User: The target is a cupin domain-containing protein from Nonomuraea.

Target sequence: MNEFCGPLRLGYDAAVVSSSGLAVTEVRELPAPFKCALFTVPQGATTELDQHDVAEMWFIHHGSGTLLSDGEELAVRAGDAIHFPGRVPHQLRNTGGEPLEVFSVWWQE

Starting minibinder: MKTLAEELLELWRKAQRIVAEGGGEEAWRELRREAEERARRYDREALDLLGSFVEFLRAFEEARQ

Backbone model:
Amino acid sequence: MNEFCGPLRLGYDAAVVSSSGLAVTEVRELPAPFKCALFTVPQGATTELDQHDVAEMWFIHHGSGTLLSDGEELAVRAGDAIHFPGRVPHQLRNTGGEPLEVFSVWWQE
Amino acid sequence: MKTLAEELLELWRKAQRIVAEGGGEEAWRELRREAEERARRYDREALDLLGSFVEFLRAFEEARQ
Repeated sequence: MNEFCGPLRLGYDAAVVSSSGLAVTEVRELPAPFKCALFTVPQGATTELDQHDVAEMWFIHHGSGTLLSDGEELAVRAGDAIHFPGRVPHQLRNTGGEPLEVFSVWWQE
Repeated sequence: MKTLAEELLELWRKAQRIVAEGGGEEAWRELRREAEERARRYDREALDLLGSFVEFLRAFEEARQ
């Protein structure tokens, strides 16, 4: 029973807030072959460096910042999307003036 | 040849246009059909991923309204 039929009401876990203020809200009970979360990087904050086997995409939903990935720095802003193949290190710094809201999707390749 | 990530990006961009233009049921059904067409260039697992992504995007955007 993995098909979507009509409107789907999403469920969300309670936000998990890190010591740096990074807030992560994972979508629960998603009948799909991927997982996703909304995360928010407060002004002036930087995510922890992350690296994992799963592929991940970030869709920048609001704000702007600087992406650090595989030795490169890239400016990002709302409307941008970034793909991290498995095991590519990545970290996001909010260098803008607003909360940096990111929609994240990850899956096993 | 496009990668799966590039396919997801294009579907996401089209979903953003649907939202921006106030599109309804028919627009979302068309995007779902497009995802299935795109998946035919890949294996069976890609069909599930791309189709599910469109259904998720619709549910996500509707929940935010």

Advisor: All structures and binding outcomes here are computer predictions, not measurements.

User: What does A5P+F56L+R64I do to the binder?

Advisor: It ranks about level with the start, which remains the best design so far. On helix 1, P5 keeps target H83 and adds M57. On helix 3, L56 adds target L30 and F34 to L10, C36 and F103, while I64 touches target H61 without arginine's hydrogen bond. Gains and losses may cancel.

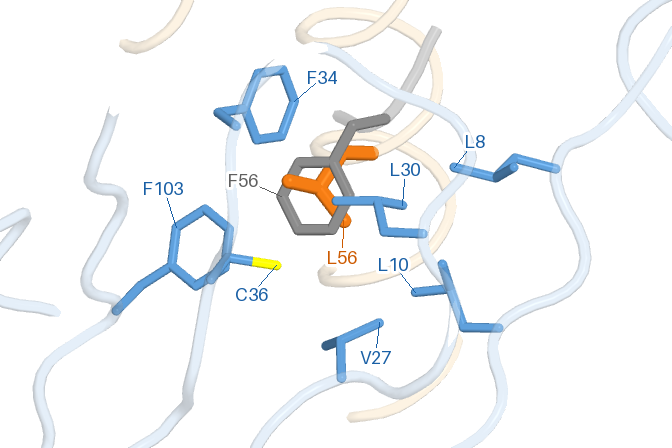
F56L is shown with the old side chain gray, the new one orange, and target residues including L30 and F34 blue. Only one of the repeated predictions is pictured each time, with dashes for its possible hydrogen bonds; the description keeps to bonds found in a majority of the models.

User: What about L9Y+F53L+F60M?

Advisor: Predicted binding is worse, and the binder cannot be placed reliably. Originally, L9 grazes the target, F53 rests against target F34, F59 and V105, and F60 meets target F103. Reshaping these hydrophobic contacts together may spoil the fit.

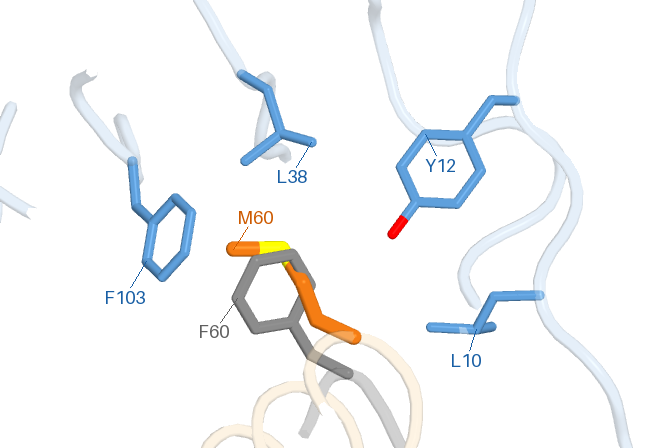
F60M appears with target L10, L38 and F103.

User: And A5K+F56M+F60E?

Advisor: This variant ranks lower, with no dependable bound structure. Glutamate brings a charge where F60 meets target F103, a plausible cost, though the other swaps may contribute.

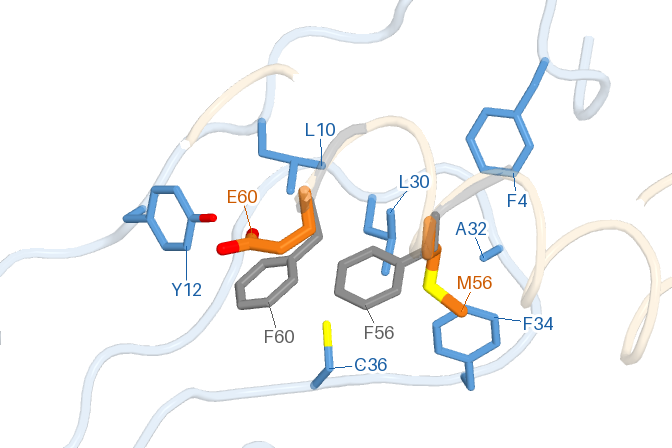
F56M+F60E is overlaid on the earlier pose, near target L10, F34 and C36.

User: How does D48E alone fare?

Advisor: The ranking is essentially unchanged. Either acidic side chain on helix 3 only brushes target P33. Elsewhere, binder F60 gains target H61 and binder W12 loses target G79. The swap is not kept.

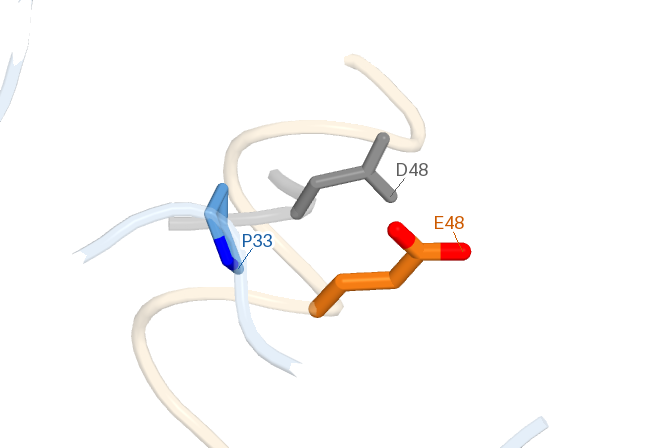
D48E sits beside target P33.

User: And E62I?

Advisor: It comes out about even and is set aside. Neither side chain at this helix 3 position makes lasting contact with the target, which probably explains why.

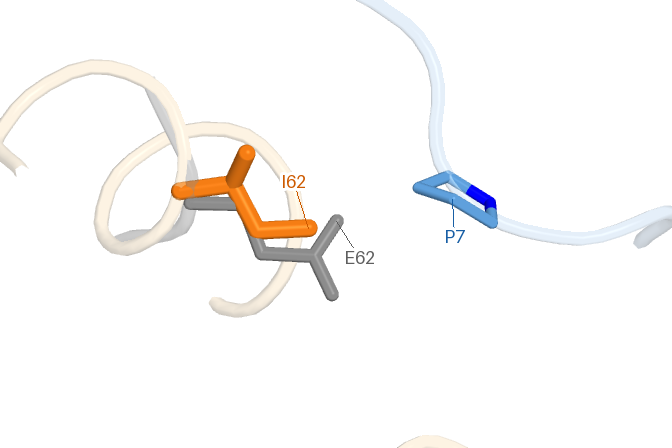
E62I is drawn with target P7.

User: What happens with A5R+L9I+F53Q?

Advisor: It is predicted to diminish binding, and its placement is uncertain. Polar glutamine may suit target F34 and F59 poorly, and arginine may crowd target H83, where A5 sits. Neither effect is isolated.

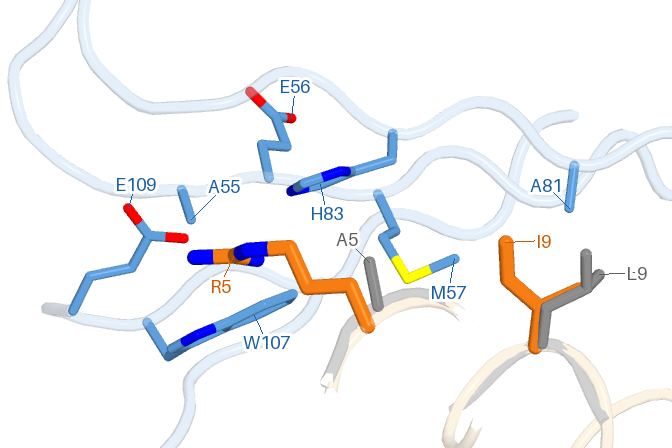
A5R+L9I is overlaid on the earlier pose, near target M57, A81 and H83.

User: What about L8I+L9E+F56L?

Advisor: It comes out behind in the prediction, leaving no trustworthy contacts to read. Binder L8 originally lies against target M57 and W107, and L9 skims target M57, F59 and A81. Since F56L is tolerated earlier, altered branching or a new charge beside this nonpolar patch seems the likelier cause.

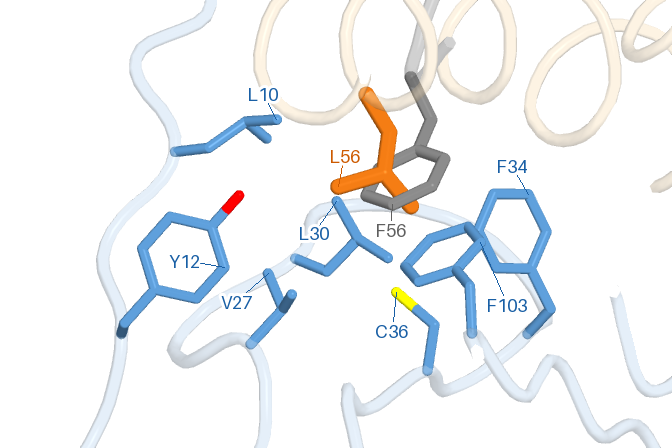
F56L appears among target L10, F34, C36 and F103.

User: And W12D+D48F+F60M?

Advisor: The modelled interaction gets weaker, and no clear binding arrangement emerges. W12, on helix 1, normally covers target F59 and G79. A small, charged aspartate probably cannot replace that broad ring, although the accompanying swaps cloud the attribution.

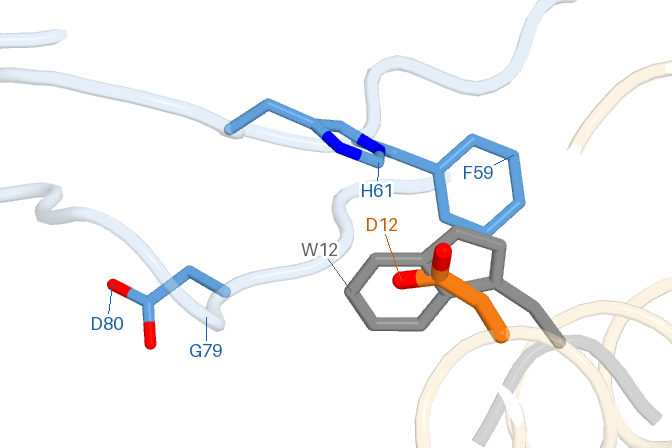
W12D is shown with target F59, H61, G79 and D80.

User: How does A5Q+F53L+F56M do?

Advisor: It ranks lower. The swaps alter the side chains meeting target H83 and the hydrophobic surface around F34 and C36, but without a reliable structure the cause stays open.

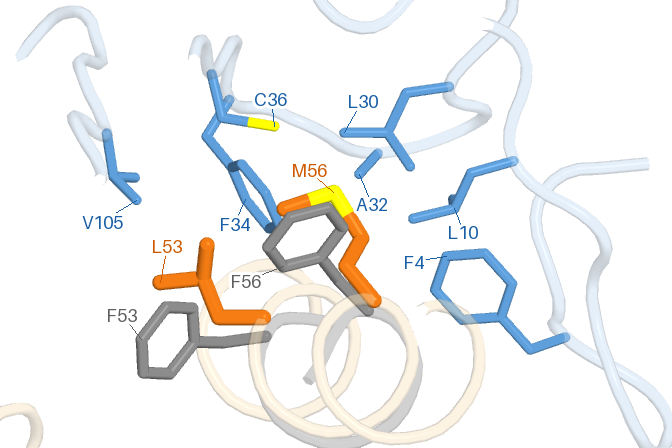
F53L+F56M is overlaid on the earlier pose, near target F34, C36 and V105.

User: What about F53H+E61I?

Advisor: It is predicted to bind worse, with no settled placement, so the start is still the best design so far. E61 only grazes target H61, whereas F53 sits against target F34, F59 and V105. Histidine may be too polar there.

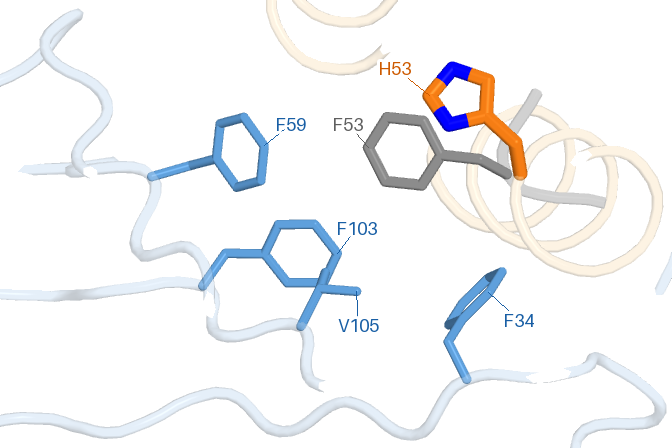
F53H is overlaid on the earlier pose, among target F34, F59, F103 and V105.

User: And A5P+L8M+F56L+R64H?

Advisor: This variant ranks higher and becomes the best design so far. P5 and L56 repeat their earlier gains. M8 keeps target M57 and W107 and adds F59, while H64 leaves target H61 for L38. Binder L9 and F60 pick up target A81 and H61 respectively, and binder L49 loses target F34.

Only M8 and H64 distinguish this from A5P+F56L+R64I, so one or both apparently matter. Flexible methionine may follow the nonpolar surface more closely than leucine.

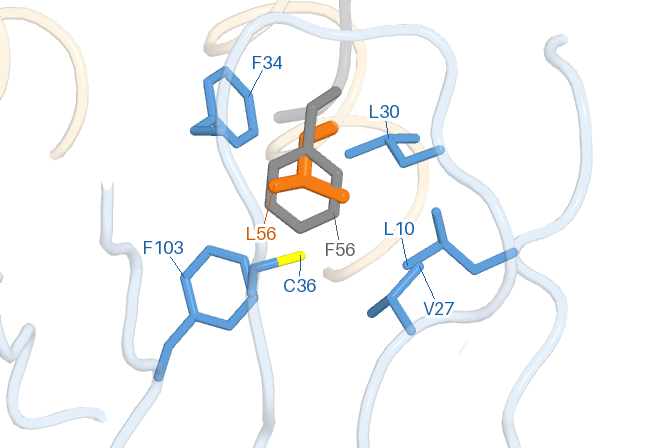
F56L is drawn with target L10, L30, F34 and C36.

User: What does Y42N+F60L do on that background?

Advisor: It is predicted to boost binding, and both swaps carry forward. L60 keeps target L38 and F103 and trades H61 for L10, suggesting that leucine suits this hydrophobic cluster. Binder L49 regains target F34, while binder L56 and L57 lose target F103. Position 42, on helix 2, has no stable target contact either way, but an indirect effect is possible.

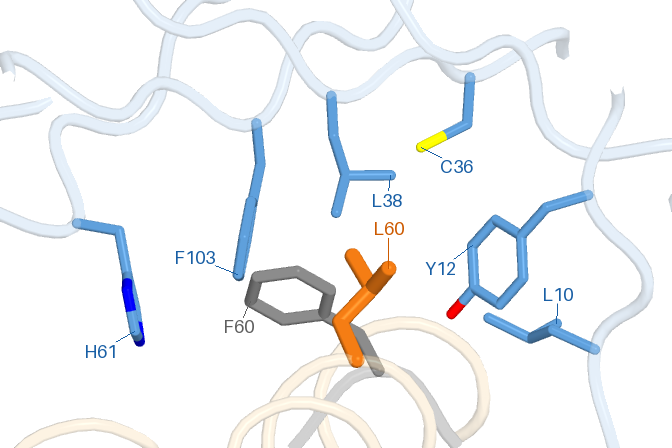
F60L appears among target L10, L38, H61 and F103.

User: How about Q16R?

Advisor: The modelled interaction gets stronger, and the swap is kept. On helix 1, Q16 scarcely reaches target H61, whereas the longer arginine hydrogen-bonds to it. New hydrogen bonds also join binder R13 to the backbone of target G79, and the backbone of binder H64 to target H61. This lone swap earns the credit, probably by anchoring the edge of the hydrophobic patch.

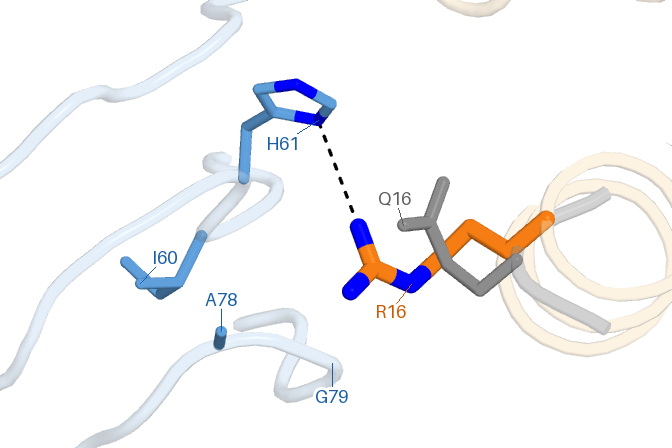
Q16R is shown with target I60, H61, A78 and G79.

User: And R44P+E45S+F53L?

Advisor: It comes out ahead in the prediction and is now the best design so far. L53 meets target F34 and F59 just as F53 does, so leucine is acceptable here despite appearing in lower-ranked combinations. Binder D48 gains target P33, and binder H64 loses target L38. Positions 44 and 45 make no persistent target contact, before or after. The contacts do not clearly explain the gain, though proline and serine might favor the start of helix 3.

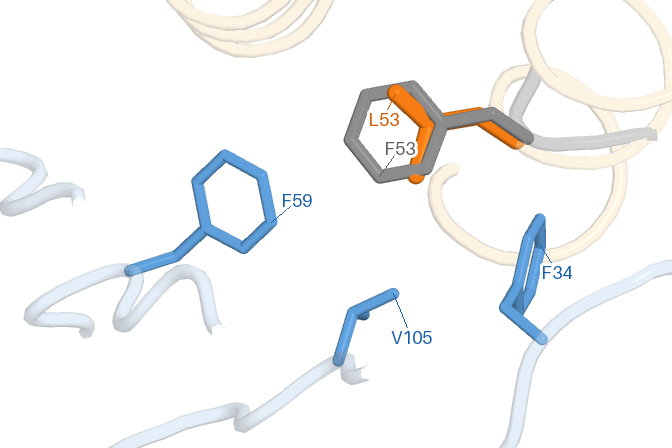
F53L sits beside target F34, F59 and V105.

User: What about L9A+R32H+L49T?

Advisor: It is predicted to bind better, and all three swaps stay. A9 eases away from target A81, H32 on helix 2 brushes target F4, and T49 keeps target F34 but gives up P33 and W107. Binder P5 loses target M57, and binder R13 loses its hydrogen bond to target G79.

Meanwhile, binder W12 gains contact with target H61 and hydrogen-bonds to the backbone of G79 and D80, though it no longer packs against D80. A smaller neighbor at position 9 may let the tryptophan settle differently, but no variant tests that alone.

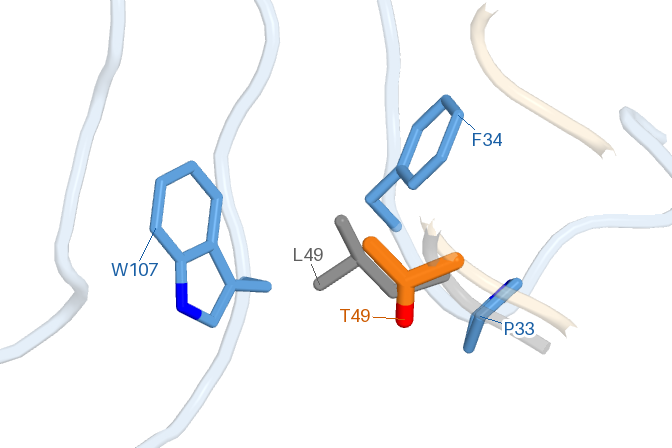
L49T appears with target P33, F34 and W107.

User: What does D48E do in this setting?

Advisor: It ranks about the same and is not adopted. Both side chains rest against target P33, so the extra length seems to add nothing.

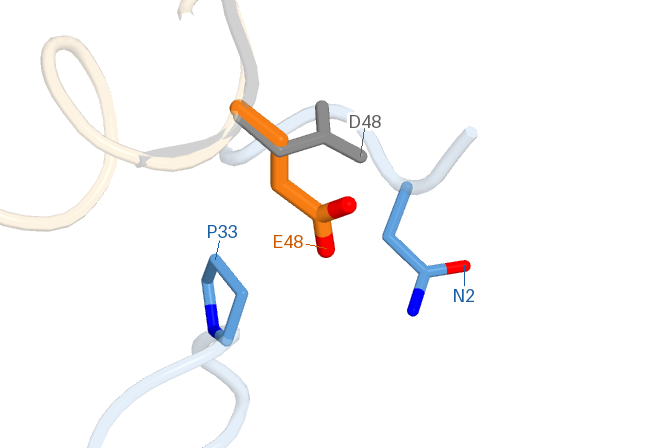
D48E is drawn with target N2 and P33.

User: Which design is best overall, and what does this target want?

Advisor: The best is the design that incorporates L9A+R32H+L49T: MKTLPEEMAELWRKARRIVAEGGGEEAWRELHREAEERARRNDPSALDTLGSLVELLRALEEAHQ

It also carries A5P+L8M+Q16R+Y42N+R44P+E45S+F53L+F56L+F60L+R64H. It ranks far higher than the start, with a confidently predicted interface.

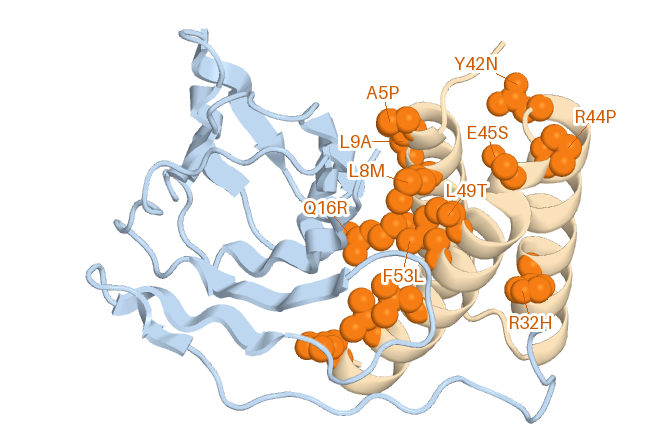
The whole complex shows the target pale blue, the binder pale orange, and side chains that differ from the start as orange spheres.

The predictions favor a hydrophobic face on helices 1 and 3, covering the target's strands and neighboring loops. On helix 1, that means compact P5 at target H83, flexible M8 at target M57 and W107, and possibly a small residue at 9. Large, aromatic W12 spans target F59 and F103 while bonding to the target backbone.

On helix 3, leucines serve well in combination: L53 at target F34 and F59, L56 at target L10, L30, F34 and C36, and L60 at target L10, L38 and F103. Smaller T49 suffices beside target F34. At the rim, the predictions favor long polar side chains hydrogen-bonding to target H61, as binder R16 and E61 do, with the clearest evidence for R16.

They disfavor variants with acidic residues at binder positions 9, 12 or 60, polar residues at 53, or long polar side chains at 5, although each of those warnings comes from swaps made in combination.